A phenylalanine flanked by two prolines sits on a loop of the target, an MxaD family protein. Together with a nearby helix, it offers a hydrophobic patch, bordered by more polar loops, to the nanobody whose variants are compared here.

Target sequence: MLKAQAQTVIIAPSNDVWELIGGFNSLPDWLPFIRESKLSEGGRVRTLQSHKGDKIIERLEGFSEDKTFYSYSIINAPFPVSSYLSTISVKAIDDKSCQVTWFGSFMADDSVKDSDVIELFTTIYSDGLKELSNNFV

Starting nanobody: DVQLVESGGGLVQPGGSLRLSCVASGFGFSVYTMGWVRQAPGKGLEWVSEIGFDGDTYYADSVKGRFAISRDNAKNTLYLQMNRLKPEDTAVYYCARGESFENTFDYAGQGTQVTVSS

The predicted pose of the binder on its target:
């Protein structure tokens, strides 16, 4: 089981950050890599499109409004992974700042290197959190 | 830093063959779509071929049936076998990395010159 993680500190109240990112359908609002998101299955599945036109289909696995996190898995995506489970979480540091953590666990396909997959998702998470931070400058 | 080093170009007669190589470093080669683009004298870049991490291959109509793209993930190396070469294949050939979320290719190498002439 491989793991990747990124985190950042945002100088904004945790509830303001969660308001932007906590909806399962909200990725296009803060993540420029994702052009659109559409919910199905009663809101438990999101179908994302990148600017490349690829579909990324993900399922909500866990959600907590009061603990400000959600977890999701991949149903289908153009990535060489299986058993993917990821969590994005917001934790208050104080009234004016918070820490956002984005982490996942997965297995790499046999045709690719484990270290390459770890780097791929570490980069996706860190680049995404950098873009998120730019929303609160 | 991303590095892409192309080799294997040269002067060849029409109908001849060449095999291009590209050694990649500085990124996780095996999870990226990789491809070849070319630039003929005085022309813009032309997409030639690409190969996914899953081994699926795609070709421009102008080279389909004559060119074969392949990769060796253990050696971080991309290949282009070019057969039945024509004068219009004359170009500088660049190895390129496909982006994860954009329909674009990033190319950083010097390229390798292919000249098809009698």
């Amino acid at each position: 089981m491989l793991k990747a993680q990124a985190q950042t500190v945002i100088i904004a109240p945790s509830n303001d950050v969660w308001e932007l990112i906590g909806g399962f359908n909200s990725l296009p609002d803060w993540l420029p890599f994702i052009r659109e998101s559409k919910l199905s299955e009663g809101g438990r599945v999101r179908t994302l499109q990148s600017h490349k036109g690829d579909k990324i289909i993900e399922r909500l696995e866990g959600f907590s409004e009061d603990k400000t996190f959600y977890s999701y898995s991949i149903i289908n995506a153009p990535f060489p992974v299986s058993s993917y489970l990821s969590t994005i979480s917001v934790k208050a540091i104080d009234d004016k700042s918070c820490q956002v953590t984005w982490f996942g666990s997965f297995m790499a396909d046999d045709s690719v290197k484990d270290s390459d997959v770890i780097e791929l998702f570490t980069t996706i998470y860190s680049d995404g959190l950098k873009e998120l931070s730019n929303n609160f400058v | 830093d991303v590095q892409l080093v192309e080799s294997g170009g040269g002067l060849v007669q029409p109908g001849g063959s060449l095999r291009l190589s590209c050694v990649a470093s500085g990124f996780g080669f095996s999870v990226y779509t990789m491809g070849w683009v070319r630039q003929a004298p005085g022309k813009g870049l032309e997409w030639v071929s690409e190969i996914g991490f899953d081994g699926d291959t795609y070709y421009a109509d102008s080279v389909k049936g004559r060119f074969a793209i392949s990769r060796d993930n253990a050696k971080n190396t991309l290949y282009l076998q070019m057969n039945r070469l024509k004068p219009e294949d004359t170009a500088v050939y660049y190895c390129a990395r496909g982006e994860s979320f954009e329909n674009t290719f990033d190319y950083a190498g010097q390229g390798t010159q292919v000249t098809v002439s009698s």

Every structure and every effect on binding below is a computer prediction rather than a measurement. Residues are numbered sequentially along each chain, not by an antibody scheme. Each design alters the running best, which at first is the starting nanobody.

## Design 1: F53Y

The swap F53Y comes out far behind in the prediction. The nanobody's F53 rests against the target's P78, F79 and P80, but with tyrosine the model cannot place the nanobody reliably. The only addition is a hydroxyl, which may lack room or a hydrogen-bond partner on this nonpolar loop.

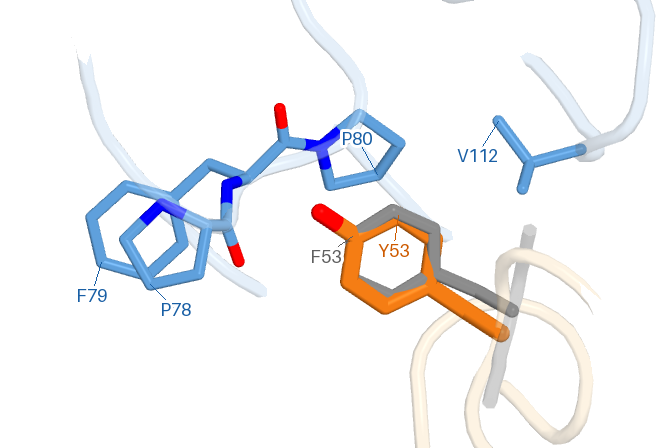
F53Y beside target P78, F79, P80 and V112, with the old side chain in gray, the new one in orange and target residues in blue. Here and below, any dashes link polar atoms that lie close in one sampled model; only those that persist from model to model count as bonds in the text.

## Design 2: V31E

V31E is predicted to be severely damaging. The original valine nestles among target P80, V112, D116, V117 and L120, and the variant yields no convincing complex. Glutamate would probably bury a negative charge in mostly greasy surroundings, next to an already negative aspartate.

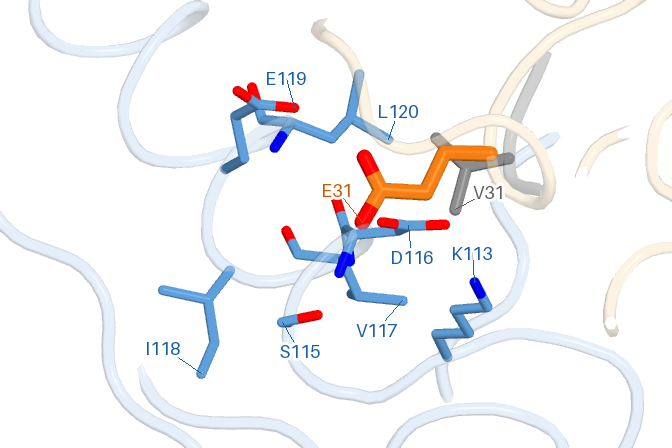
V31E laid onto the earlier design's pose, near target D116, V117 and L120.

## Design 3: G28A

With G28A, the nanobody underperforms badly in silico. Its G28 backbone hydrogen-bonds to E119 on the target helix, and adding just a methyl group leaves the docking uncertain. Glycine allows backbone shapes that other residues resist, and this loop may need one.

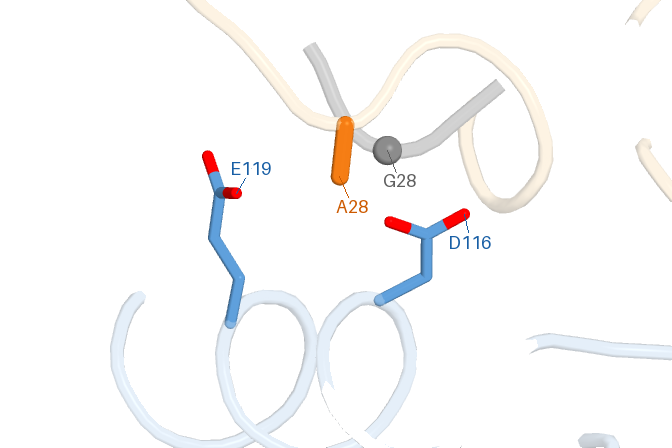
G28A beside target D116 and E119.

## Design 4: N103Y

The predicted effect of N103Y is strongly negative. Asparagine lies against the target's K52, whereas the tyrosine variant finds no dependable fit. A large ring may be awkward here, though the contacts do not establish why.

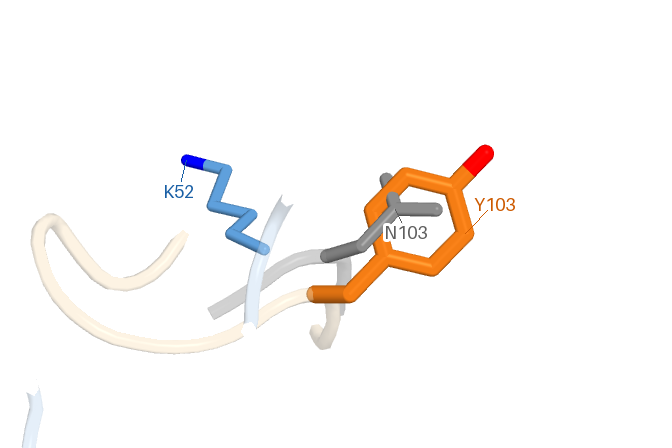
N103Y next to target K52.

## Design 5: G28Y

G28Y makes a much poorer predicted binder. As with alanine, the arrangement that holds the backbone against target E119 gives way to an uncertain one. That a small and a large side chain both fail suggests a need for glycine itself.

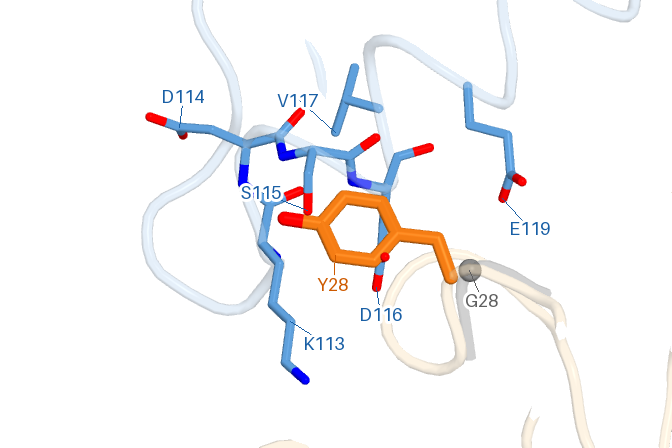
G28Y laid onto the earlier design's pose, near target K113, D116 and E119.

## Design 6: F53H

The F53H design falls far behind the running best in the prediction. Phenylalanine's contact with target P78, F79 and P80 is replaced by no trustworthy interface. Histidine keeps a flat ring, but it is smaller and more polar, so it probably covers this loop poorly.

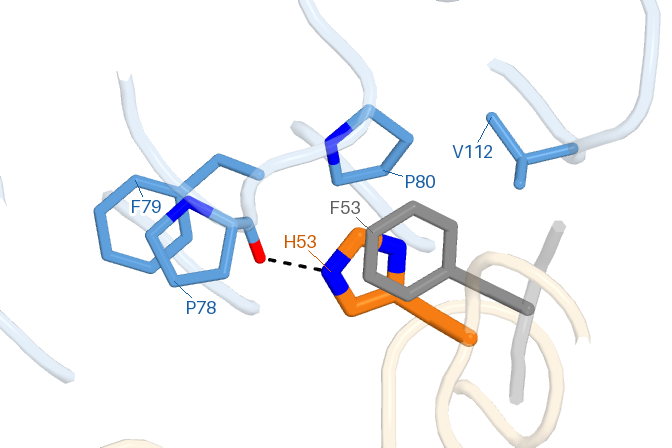
F53H beside target P78, F79, P80 and V112.

## Design 7: S30V and F53T

Together, S30V and F53T are predicted to do heavy damage. The nanobody's S30 touches target V112 and hydrogen-bonds to D116 and the backbone of K113. Valine has no hydroxyl for such bonds, and threonine at 53 offers the proline loop much less surface than a ring. The model settles on no clear complex, and either swap could be responsible.

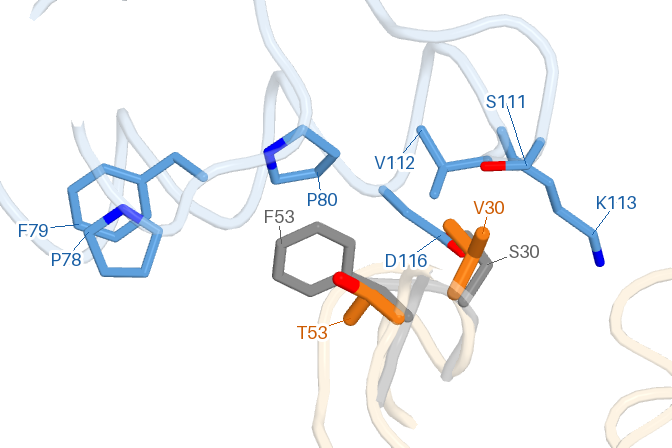
S30V and F53T laid onto the earlier design's pose, with target F79, P80, V112, K113 and D116.

## Design 8: Y32F and E99G

Pairing Y32F with E99G gives a far poorer predicted binder. Beforehand, Y32 only grazes target L120, while E99 makes a backbone hydrogen bond to target K52. Afterward, the nanobody's placement is doubtful. Glycine might loosen its loop, or the missing tyrosine hydroxyl might matter within the nanobody, but the two effects cannot be separated.

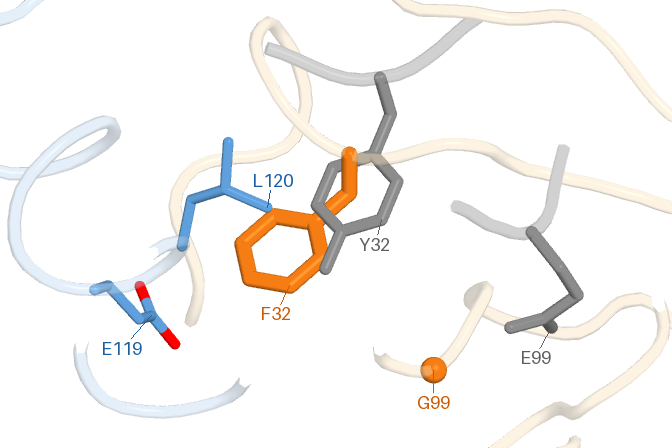
Y32F and E99G, with target E119 and L120.

## Design 9: F29H

F29H underperforms by a wide margin in silico. The phenylalanine hardly reaches target D116, so lost contact does not explain why the variant has no reliable docking. This residue often points into a nanobody's core, and it may brace the loop carrying G28, S30 and V31.

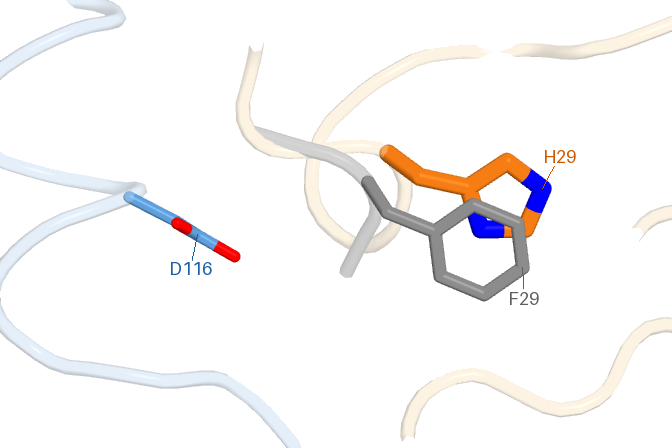
F29H near target D116.

## Design 10: S100Y

S100Y comes out far ahead in the prediction and becomes the running best. Serine only brushes target K52 and L120, whereas tyrosine presses against F79 and L120. The ring appears to fill an underused space between the target's proline loop and its helix. Elsewhere, the nanobody's F53 gains a backbone hydrogen bond to target S111, hinting that the interface settles more closely.

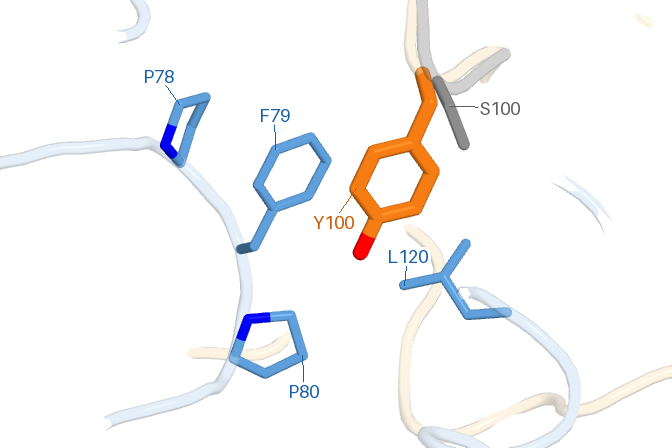
S100Y with target P78, F79, P80 and L120.

## Design 11: E99W and F101T

Adding E99W and F101T has a strongly negative predicted effect. In the running best, F101 sits among target F33, S50, F79 and I124, and its backbone pairs with those of H51 and K52. The nanobody's E99 adds a backbone bond to K52. The double variant has no credible bound arrangement. Losing the well-enclosed ring is a plausible cause, but the bulky tryptophan may also contribute.

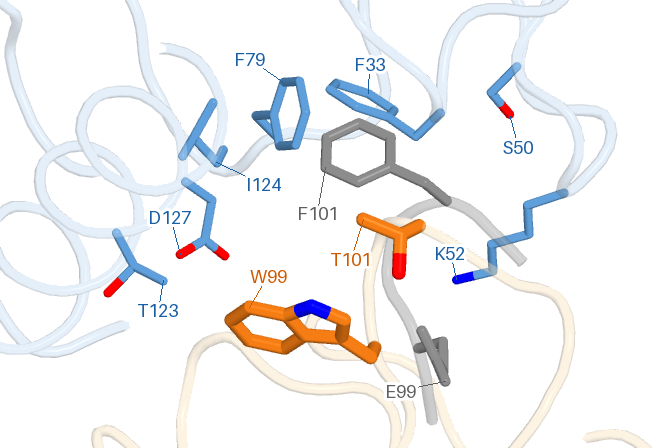
E99W and F101T among target F33, S50, K52, F79 and I124.

## Design 12: N103W

The N103W design is a poorer predicted binder than the running best. Tryptophan keeps asparagine's contact with target K52 and even adds a hydrogen bond to its backbone, so the contacts do not account for the decline. Taken with N103Y, it suggests that large aromatics suit this spot poorly.

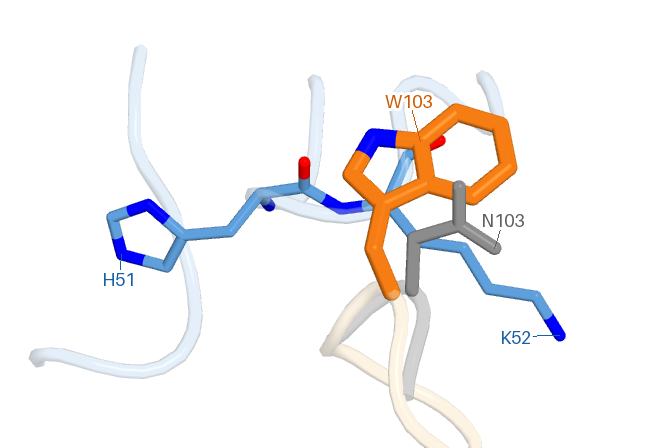
N103W beside target H51 and K52.

## Design 13: Y32L

Y32L is predicted to be highly damaging. Tyrosine's faint touch on target L120 disappears, and leucine makes no lasting contact of its own. Backbone hydrogen bonds also vanish elsewhere, from nanobody G28, F53 and N73 to target E119, S111 and K113, respectively. Y32 thus seems to be a support that holds other residues in position.

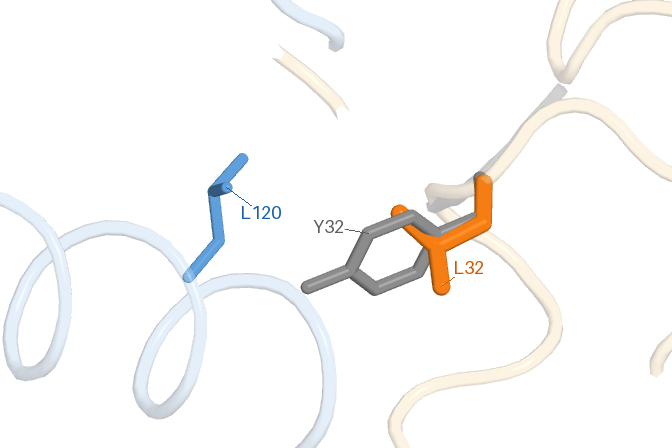
Y32L near target L120.

## Design 14: F101L

With F101L, the design lands far behind in the prediction. Leucine touches target I56 and F79, but gives up F33, S50 and I124, along with the backbone pairing to H51 and K52. The nanobody's Y100 leaves target F79 for I124 and a hydrogen bond to D127, while its F53 and E99 lose their backbone bonds. Hydrophobicity alone appears insufficient: the phenyl ring's shape probably keeps the whole loop aligned.

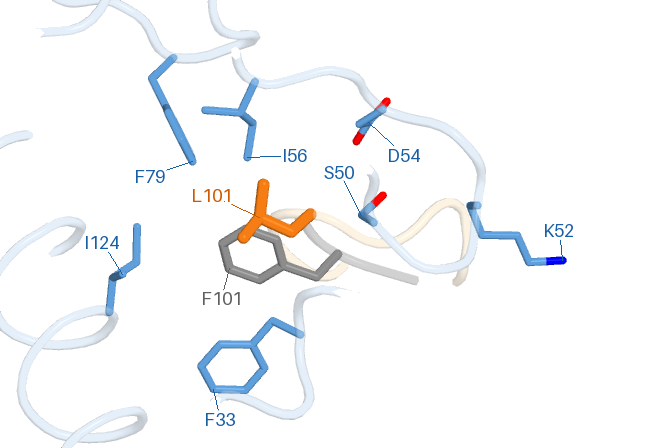
F101L among target F33, S50, K52, I56, F79 and I124.

## Design 15: F53W

F53W outperforms the running best in silico and is carried forward with S100Y. Tryptophan retains contact with target F79 and P80 and the backbone bond to S111, while extending to D109 and V112. Where phenylalanine simply leans on target P78, tryptophan hydrogen-bonds to its backbone. The indole seems to combine a broad nonpolar face with a well-placed NH, which tyrosine and histidine may not manage, although those were tried without Y100.

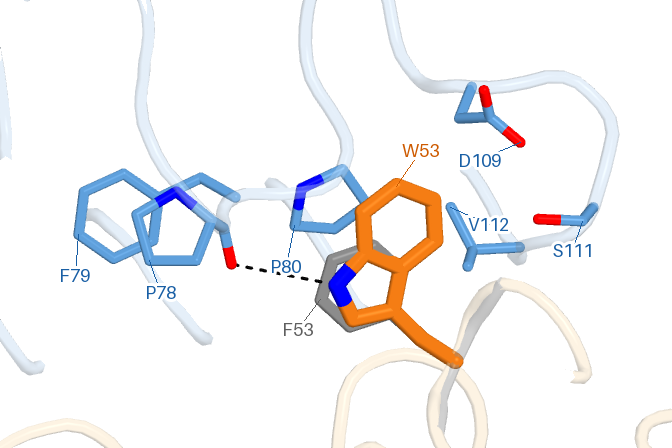
F53W with target P78, F79, P80, D109, S111 and V112.

## Design 16: Y58K and N103P

The combination of Y58K and N103P is predicted to be advantageous, and both swaps join the running best. Position 58 makes no persistent target contact as either tyrosine or lysine. At 103, proline keeps asparagine's contact with target K52 and adds H51, and its compact ring may also stiffen the loop bearing Y100 and F101. That is an appealing explanation, but neither swap is tested alone, so the gain belongs to the pair.

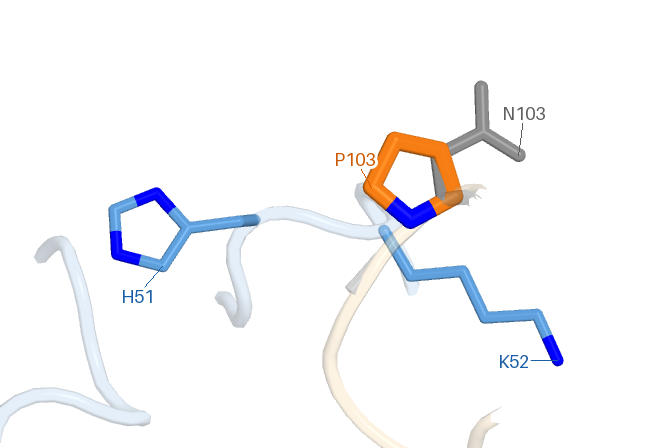
N103P beside target H51 and K52.

## Design 17: E102S

E102S is predicted to be tolerated, with essentially no change, and the running best keeps its glutamate. E102 lies against target H51, while serine merely skims K52, and the nanobody's P103 loses its own contact with K52. These peripheral contacts apparently count for little.

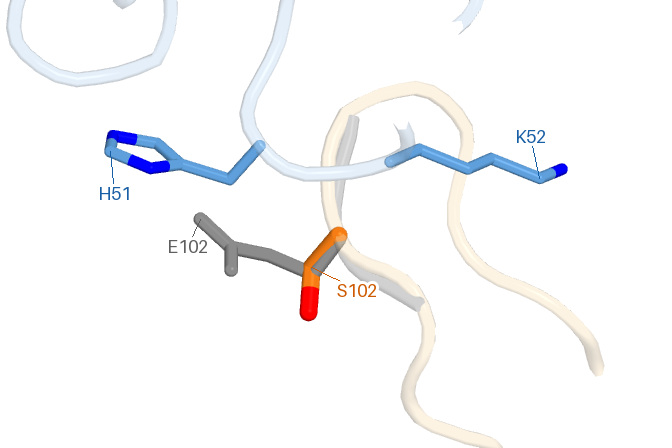
E102S beside target H51 and K52.

## The overall best

Design 16 finishes on top. It carries F53W, Y58K, S100Y and N103P, has a confidently modelled interface, and is a far better predicted binder than the start.

Final nanobody: DVQLVESGGGLVQPGGSLRLSCVASGFGFSVYTMGWVRQAPGKGLEWVSEIGWDGDTKYADSVKGRFAISRDNAKNTLYLQMNRLKPEDTAVYYCARGEYFEPTFDYAGQGTQVTVSS

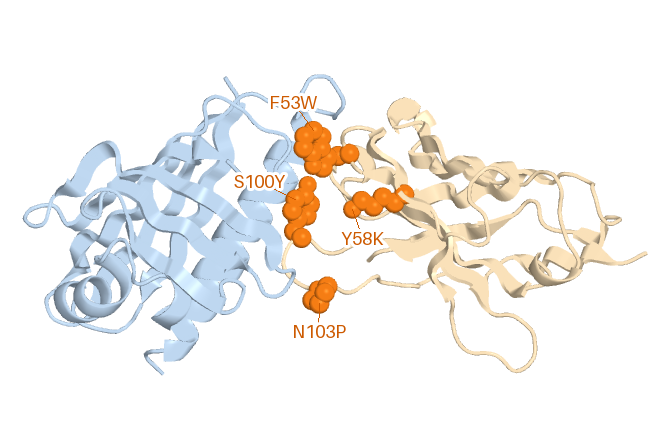
The final complex, with the target in pale blue, the nanobody in pale orange and the side chains that differ from the start as orange spheres.

## What this target wants

The predictions favor a nanobody that surrounds the target's F79 with aromatic rings. Tryptophan at 53 covers the proline loop and bonds to its backbone, tyrosine at 100 bridges to target L120, and phenylalanine at 101 fills the space by target F33 and I124. The small, nonpolar V31 completes this hydrophobic center.

Around it, the favored designs keep a rim of hydrogen bonds. The nanobody's G28 reaches target E119, its S30 holds K113 and D116, and its N73 and N76 engage the loop containing S111 and K113. The backbones of nanobody E99 and F101 secure the target's H51 and K52 loop. Beside them, proline at 103 is favored in company with K58, and position 102 accepts glutamate or serine.

The predictions argue against a negative charge at 31, replacing glycine at 28, tyrosine or histidine at 53, a smaller side chain at 101, and large aromatics at 103. They also favor keeping the nanobody's F29 and Y32, which scarcely meet the target but probably support the residues that do.